The target is a gamma-glutamylcyclotransferase AIG2-like domain-containing protein from Deferribacterales: MIIFVYGTLMKGFSGHNEYLTGKEPEAKGYIKGELFHLPEGYPIAIENSVSEVYGEIYCVTEESLFRIREYEDIDEADPLYIEKAVKVYTDREVVQAAVFLASKRYEKQIREKGVPVLSGRWRDFIL

The starting binder is a nanobody of 121 residues: QVQLVETGGGLVQPGGSLRLSCAASGFTFNTLFIGWARQVPGKGLEWVSYILRNGTIEYQDSVKGRFTISRDNAKSTVYLQMNSLKPEDTAVYYCATLEYYEYSGTYELSWGQGTQVTVSS

Predicted starting complex, target first:
């Protein structure tokens, strides 16, 4: 199973240490969207054609993906993140991957409370 | 506490220039950026540009090539040079910082009082 991560699941962050322990990214790339930093200390992407959100691609087991889905709280009745298969653009190819994105329901609140990461590169923004 | 004071706003014709200044004090190691946001009439707040603590500079697409953010550490001052101004640049411009608070685990903004920029013929 292929996932794309752009926040706390990236190498060097706490989510990676817990859910992707010891794994190296298969590739780096971007999805089309806008990236925001939330006051709670994690980012969220709104999918659209406006900009790019940069991150890392991982190959994961079904067990690892199940744990990551719990971490992202996608099973709540009204979740902040939704899981969606999207195109990830890499240096060599376009790859389909599962990505955790802003629910459309919360886009207004995200734009009001979040700080846009203008480069789409959360690693640079937070470090 | 971070303290921010903006100056340099005013009335300017389209195509003109202004330079905004932000006198800044009270920064910590937990200050992630300093920069500029603007409150556009009838719209929400939008971010313009910021300097990250690692020195990286970011701009909103609509101002790239026209606006330049810079800092003078000797004067503890951040500048926004605004060239080729358009009527849509009319806004109250705020200097802002993003701070991380370890005890709460949260990221919080600090704001200046704002300075009005009006671009009108």
């Amino acid at each position: 199973m292929i996932i794309f991560v752009y926040g706390t699941l990236m190498k060097g962050f706490s989510g990676h240490n817990e859910y992707l322990t010891g794994k190296e990214p298969e590739a780096k790339g971007y999805i089309k969207g806008e990236l925001f930093h939330l006051p709670e200390g994690y980012p969220i992407a709104i999918e659209n054609s406006v900009s790019e959100v940069y991150g890392e691609i991982y190959c994961v087991t079904e067990e690892s993906l199940f744990r990551i889905r719990e971490y992202e709280d996608i099973d709540e009745a009204d979740p902040l993140y939704i899981e969606k298969a999207v195109k990830v653009y890499t240096d060599r190819e376009v790859v389909q991957a599962a990505v955790f994105l802003a629910s459309k329901r919360y886009e207004k609140q995200i734009r009001e409370k979040g700080v846009p990461v203008l480069s789409g590169r959360w690693r640079d923004f937070i470090l | 506490q971070v303290q921010l004071v903006e100056t340099g706003g005013g009335l300017v014709q389209p195509g003109g220039s202004l330079r905004l200044s932000c006198a800044a004090s009270g920064f910590t190691f937990n200050t992630l950026f300093i920069g500029w946001a603007r409150q556009v009439p009838g719209k929400g707040l939008e971010w313009v540009s910021y300097i990250l603590r690692n020195g990286t500079i970011e701009y909103q697409d609509s101002v790239k090539g026209r606006f330049t953010i810079s800092r003078d550490n000797a004067k503890s001052t951040v500048y926004l040079q605004m060239n080729s101004l358009k009527p849509e640049d009319t806004a109250v411009y705020y200097c802002a910082t993003l701070e991380y608070y370890e005890y709460s685990g949260t990221y919080e903004l600090s704001w200046g009082q704002g300075t009005q920029v009006t671009v009108s013929s």

Residues are numbered sequentially along each chain, not by an antibody scheme. The site combines the target's C-terminal stretch, Val115 to Leu127, with a strand and loop running from His37 to Gly41. A short helix in the C-terminal stretch presents the hydrophobic side chains of Phe125 and Ile126, while the neighboring loop offers backbone groups for hydrogen bonding. The nanobody meets this surface with its three binding loops, CDR1 to CDR3, and its framework residue Trp47.

Every structure and outcome here comes from prediction rather than measurement. All mutations are in the binder, and each mutant is built from and compared with the incumbent, the best design so far.

## Mutant 1: position 29

Serine in place of Phe29 probably impairs predicted binding. Neither residue at this CDR1 position keeps a steady contact with the target, so the contacts do not explain the loss. The phenylalanine may support the shape of its own loop.

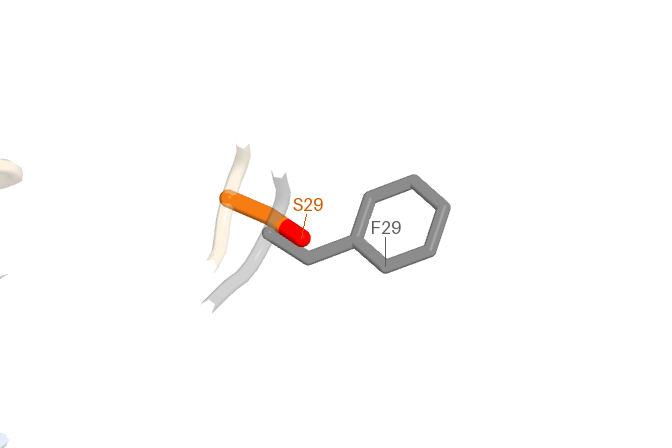
Serine in place of Phe29, with the old side chain gray and the new one orange; target residues, blue in close-ups, are too distant to appear here. These views use one predicted model apiece and draw its polar contacts as dashes; the text goes by what most predictions agree on, which may be fewer bonds.

## Mutant 2: positions 32, 50, 54 and 107

Computationally, the binder carrying methionine in place of Leu32, glutamine in place of Tyr50, leucine in place of Asn54 and histidine in place of Tyr107 binds far less favorably than the incumbent. It cannot be placed reliably on the target.

In the incumbent, Tyr50 hydrogen-bonds to the backbone of target Pro116 and Leu118 and rests against Leu118 and Phe125. Binder Tyr107 lies against target His37, Pro39, Gly41 and Ile126, with a backbone-to-backbone hydrogen bond to Pro39. Binder Leu32 meets target Ile126, and Asn54 grazes target Asp124. The tyrosines have the most to lose, but no single mutation can be blamed.

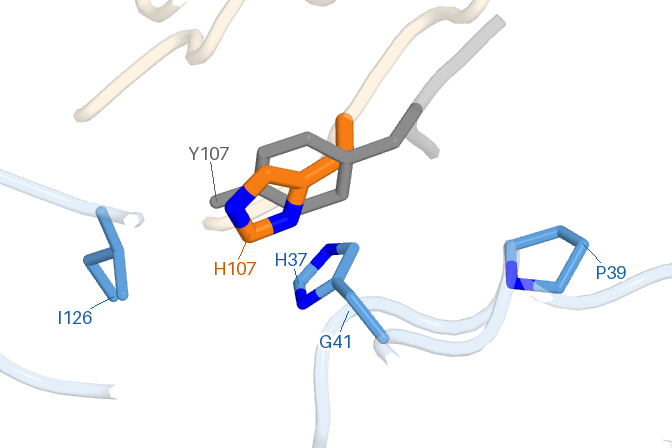
Histidine in place of Tyr107, with target His37, Pro39, Gly41 and Ile126.

## Mutant 3: positions 52, 98 and 107

With tyrosine in place of Leu52, phenylalanine in place of Leu98 and alanine in place of Tyr107, predicted binding worsens sharply, and no dependable complex emerges. Both leucines sit against target Phe125 in the incumbent. Aromatic replacements may crowd that ring, although the simultaneous removal of the ring at binder position 107 clouds the reading.

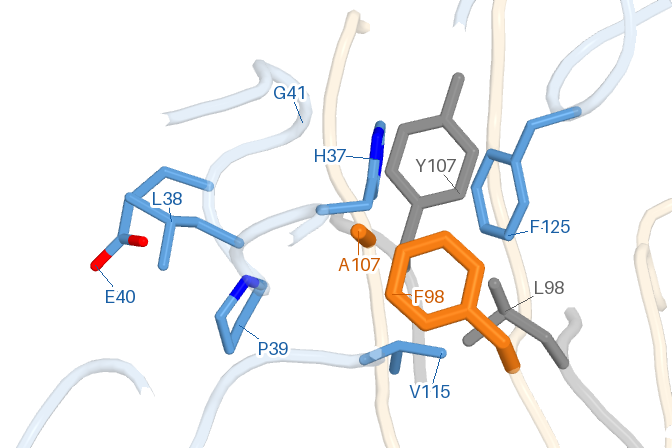
Alanine in place of Tyr107 and phenylalanine in place of Leu98, with target His37 to Gly41, Val115 and Phe125.

## Mutant 4: position 52

For isoleucine in place of Leu52, the predicted call is greatly reduced binding. The leucine contacts target Phe125, whereas the mutant has no trustworthy placement. These side chains are isomers of similar hydrophobicity, but isoleucine branches at the beta carbon, next to the backbone. Shape therefore seems to matter here, either for meeting the ring or for arranging CDR2.

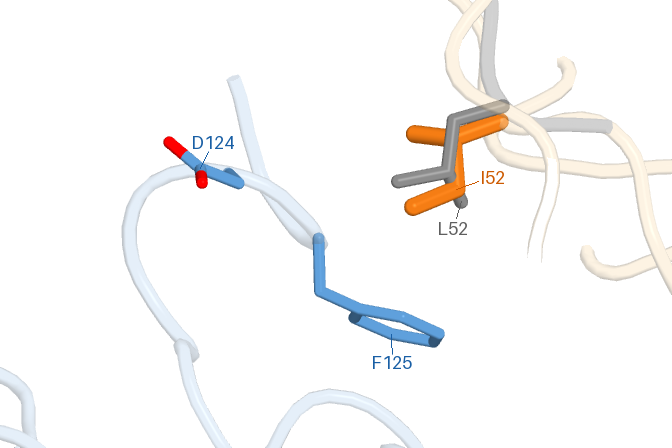
Isoleucine in place of Leu52, with target Asp124 and Phe125.

## Mutant 5: position 98

If the binder acquires isoleucine in place of Leu98, the complex is expected to be far less stable. This CDR3 leucine also leans on target Phe125, and again the mutant finds no convincing bound arrangement. Moving the branch toward the backbone plausibly spoils a close fit.

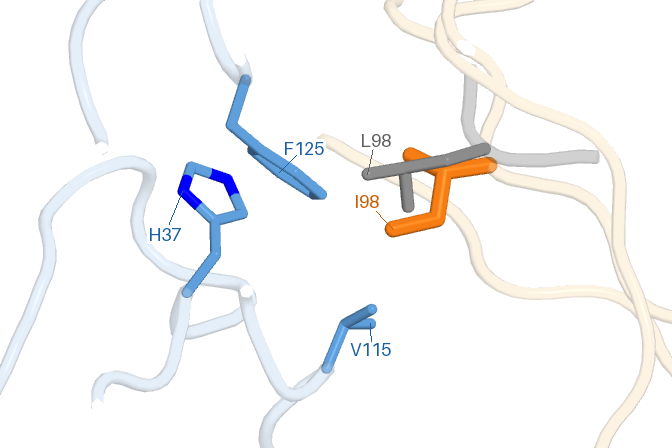
Isoleucine in place of Leu98, with target His37, Val115 and Phe125.

## Mutant 6: position 107

Serine in place of Tyr107 may leave the binder about as potent as the incumbent, according to the prediction. The ring's broad packing disappears, but serine hydrogen-bonds to target His37 and keeps the backbone bond to target Pro39. The new polar contact may offset the loss, which shows that a side chain with many neighbors can still be replaceable. Without a gain, the incumbent keeps its tyrosine.

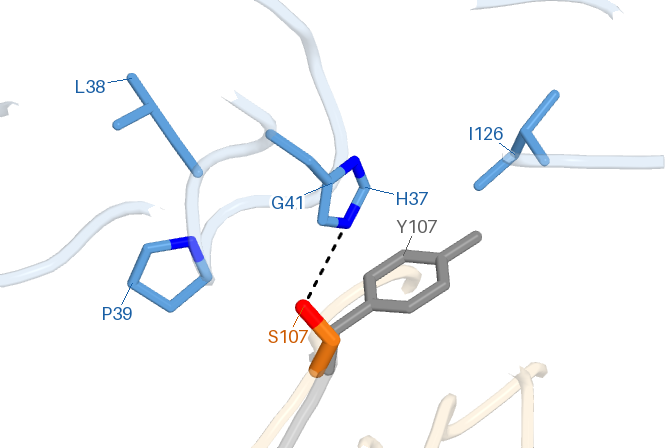
Serine in place of Tyr107, with target His37, Leu38, Pro39, Gly41 and Ile126.

## Mutant 7: position 109

Valine in place of Leu109 probably improves modelled binding. Leucine presses against target Val115, while the shorter valine only brushes it. Less contact does not itself explain a gain, though valine might relieve crowding or better suit the CDR3 backbone. This mutant becomes the incumbent.

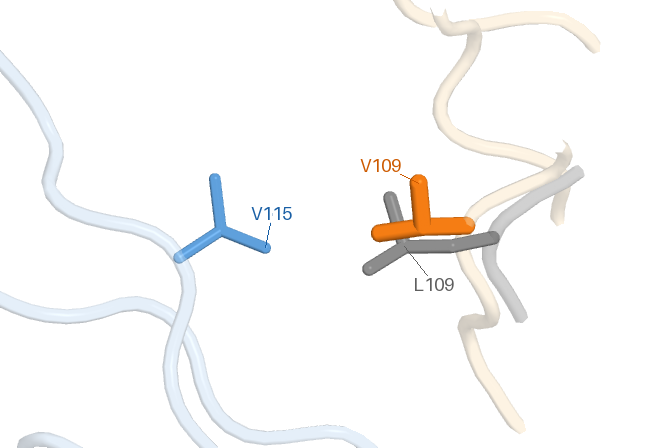
Valine in place of Leu109, with target Val115.

## Mutant 8: position 105

The binder carrying proline in place of Gly105 is computed to bind much less favorably than the incumbent, and its position on the target becomes uncertain. The glycine only skims target Pro39 and Glu40, so little direct contact is at stake. Glycine permits backbone angles that proline's ring forbids, and CDR3 may need that freedom.

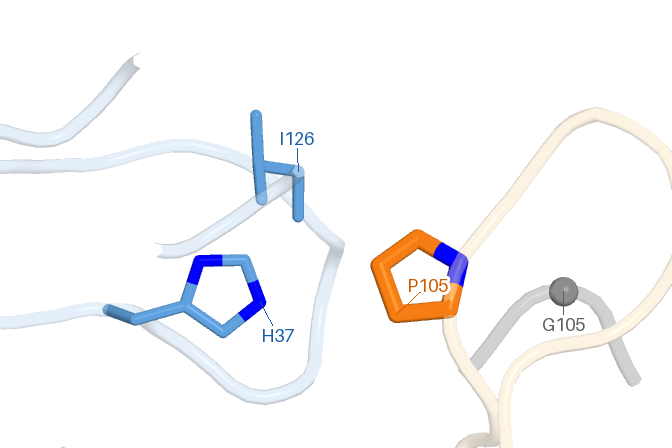
Proline in place of Gly105, overlaid on the incumbent's pose, with target His37 and Ile126.

## Mutant 9: positions 33, 54, 58 and 109

With glycine in place of Phe33, serine in place of Asn54, glutamine in place of Glu58 and leucine in place of Val109, computed binding falls steeply. The new contacts cannot be read with confidence.

In the incumbent, Phe33 lies against target Val115 and Phe125, packing that glycine cannot supply. Binder Glu58 rests on target Leu118 and Ser119, hydrogen-bonding to their backbone and to the serine side chain. The mutant also alters a marginal contact with target Asp124 and undoes the favorable valine, so several causes are possible.

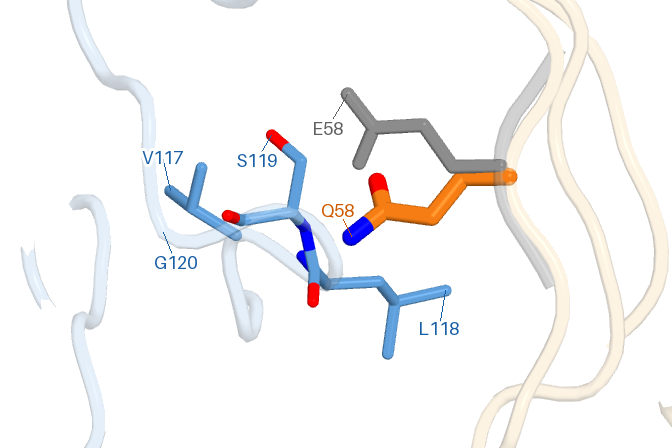
Glutamine in place of Glu58, overlaid on the incumbent's pose, with target Val117 to Gly120.

## Mutant 10: positions 54, 104 and 106

For serine in place of Asn54, threonine in place of Ser104 and leucine in place of Thr106, the predicted call is enhanced binding. Where Thr106 only grazes target Pro39, Leu106 settles against target Glu40, perhaps using the nonpolar stem of the glutamate. Binder Ser54 gives up the faint contact with target Asp124, and position 104 has no lasting contact before or after. The leucine is a tempting explanation, but it is not tested alone. All three mutations enter the incumbent.

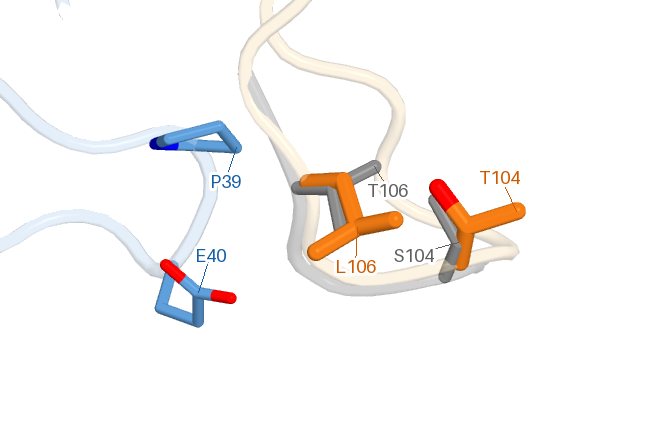
Leucine in place of Thr106 and threonine in place of Ser104, with target Pro39 and Glu40.

## Mutant 11: position 98

If the binder acquires serine in place of Leu98, the complex is predicted to be less stable. Serine loses the contact with target Phe125, and binder Arg53 loses its hydrogen bond to the backbone of target Leu127. Binder Leu106 gains packing against target Pro39, evidently too little to compensate. The penalty is milder than isoleucine's on an earlier incumbent, suggesting that a gap here may cost less than an ill-fitting shape.

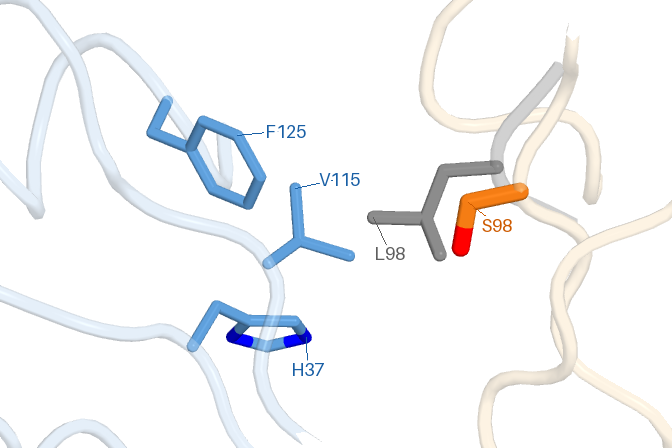
Serine in place of Leu98, with target His37, Val115 and Phe125.

## Mutant 12: positions 50, 53 and 107

Leucine in place of Tyr50, valine in place of Arg53 and methionine in place of Tyr107 may render the binder far less potent, by the prediction. No well-defined complex results. In the incumbent, Arg53 touches target Leu127 and hydrogen-bonds to the backbone of Ile126 and Leu127. Valine has no side-chain donor for these bonds, and leucine lacks the hydroxyl of binder Tyr50. Losing both polar anchors is a plausible cause, though the mutations cannot be separated.

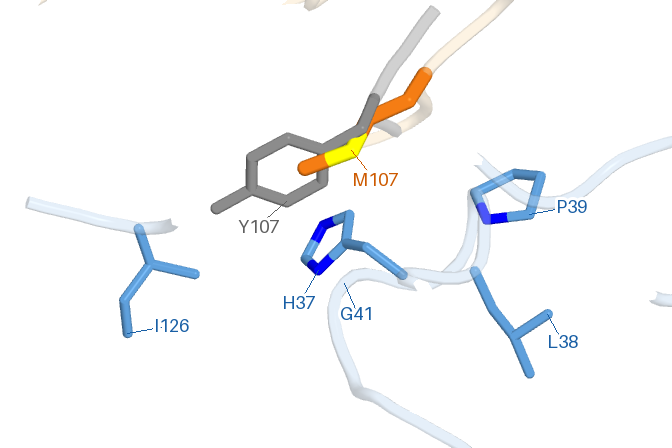
Methionine in place of Tyr107, with target His37, Leu38, Pro39, Gly41 and Ile126.

## Mutant 13: positions 33, 58, 102 and 103

Leucine in place of Phe33, leucine in place of Glu58, tyrosine in place of Glu102 and serine in place of Tyr103 together probably improve predicted binding. Leu33 keeps the contact with target Phe125 but lets go of Val115, which binder Leu98 now reaches. Binder Leu58 still rests on target Leu118 and Ser119, without the glutamate's hydrogen bonds. Positions 102 and 103 make no persistent target contact in either design.

Leucine may suit the hydrophobic target Leu118 while avoiding the cost of stripping water from a charged group, but the credit belongs to the set. All four mutations are carried forward.

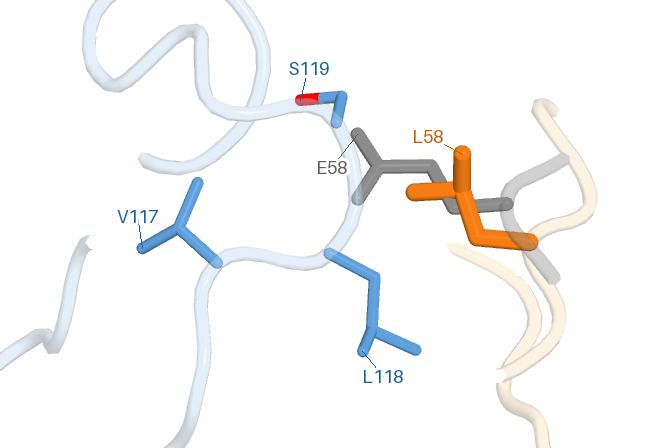
Leucine in place of Glu58, with target Val117, Leu118 and Ser119.

## Mutant 14: positions 32, 33, 105 and 107

Computationally, the binder carrying glycine in place of both Leu32 and Leu33, leucine in place of Gly105 and serine in place of Tyr107 binds far less favorably than the incumbent. Its placement is unresolved. The glycines remove the CDR1 side chains that cover target Ile126 and Phe125, while leucine adds bulk near target Pro39. Serine at 107 is neutral in mutant 6, which points toward the other mutations, although its surroundings have since changed.

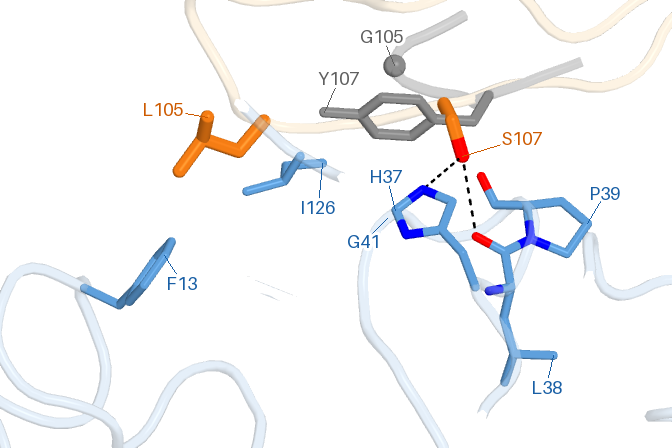
Serine in place of Tyr107 and leucine in place of Gly105, with target Phe13, His37, Pro39, Gly41 and Ile126.

## Mutant 15: position 107

With isoleucine in place of Tyr107, predicted binding worsens greatly. The binder shifts on the target: isoleucine keeps target Ile126 but meets Phe13 and Trp122 instead of His37, Pro39 and Gly41, and the backbone bond to Pro39 disappears. Binder Arg53 also loses its bond to target Ile126, while binder Leu98 and Leu106 part from target Phe125 and Glu40, respectively.

Both tyrosine and serine preserve the Pro39 bond. A nonpolar, beta-branched residue may be unable to sit in the same way, with consequences across the interface.

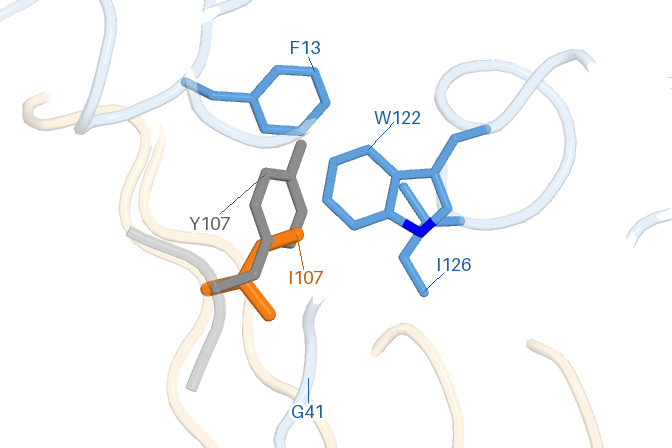
Isoleucine in place of Tyr107, with the incumbent overlaid on the mutant's pose, beside target Phe13, Gly41, Trp122 and Ile126.

## Mutant 16: position 50

For glycine in place of Tyr50, the predicted call is much weaker binding, with no credible bound position. Glycine removes both the ring that meets target Leu118 and Phe125 and the hydroxyl that can bond to the target backbone. This isolates the tyrosine's importance, though it does not distinguish lost contacts from added backbone flexibility.

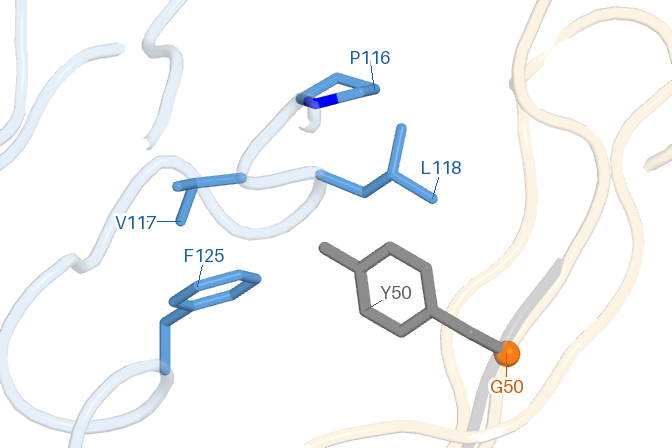
Glycine in place of Tyr50, overlaid on the incumbent's pose, with target Pro116, Val117, Leu118 and Phe125.

## Mutant 17: positions 32, 50 and 105

If the binder acquires proline in place of Leu32, isoleucine in place of Tyr50 and methionine in place of Gly105, the complex is expected to be much less stable. Its geometry is too uncertain to interpret. Proline may disturb CDR1 beside target Ile126, isoleucine cannot reproduce the tyrosine's bonds to target Pro116 and Leu118, and methionine may crowd CDR3 near target Pro39. Any of these could contribute.

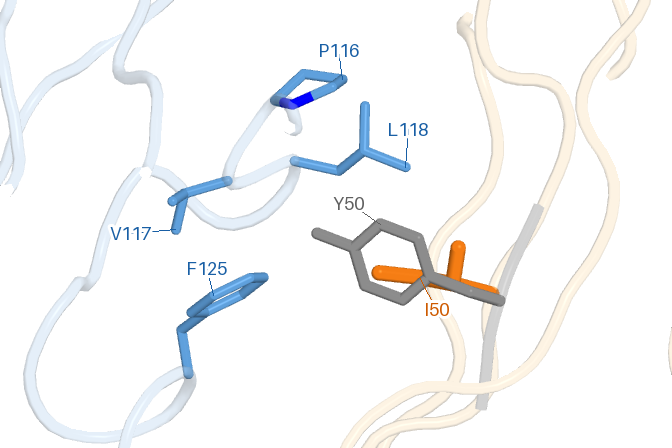
Isoleucine in place of Tyr50, overlaid on the incumbent's pose, with target Pro116, Val117, Leu118 and Phe125.

## The resulting design

The best design is mutant 13, which also inherits the mutations of mutants 7 and 10. It is predicted to bind far better than the starting nanobody, and its interface is modelled with confidence.

Its sequence is: QVQLVETGGGLVQPGGSLRLSCAASGFTFNTLLIGWARQVPGKGLEWVSYILRSGTILYQDSVKGRFTISRDNAKSTVYLQMNSLKPEDTAVYYCATLEYYYSTGLYEVSWGQGTQVTVSS

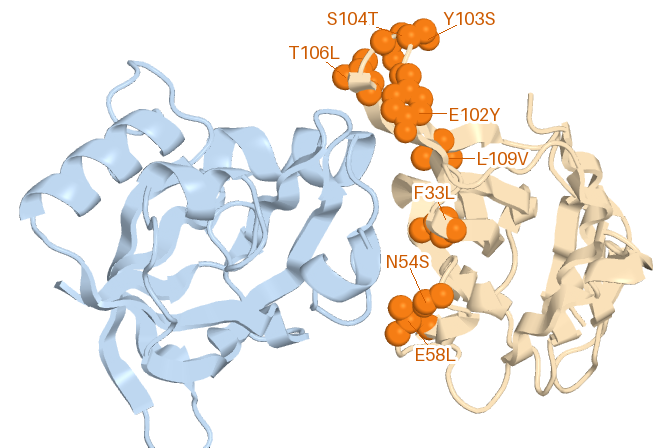
The whole final complex, with the target pale blue, the binder pale orange and the side chains that differ from the start as orange spheres.

The predictions favor a binder that surrounds target Phe125 with well-fitted hydrophobic side chains, here Leu33, Tyr50, Leu52 and Leu98, with binder Leu32 covering target Ile126 and binder Trp47 against target Val115 and Pro116. Leucine is preferred even to isoleucine at 52 and 98. Tyrosine suits position 50, apparently because it combines packing with hydrogen bonds to the target backbone. Binder Arg53 similarly holds the target's C-terminal backbone, though it is never changed alone.

Toward the edges, the predictions favor tyrosine at binder position 107, or serine in the starting background, both of which keep the backbone bond to target Pro39. They prefer valine to leucine at 109, and support leucines at 58 and 106 as parts of larger changes. They argue against beta-branching at 52, 98 and 107, as judged by isoleucine, against cutting back the side chains at 50 and 98, and against proline at 105, where glycine remains the safest choice.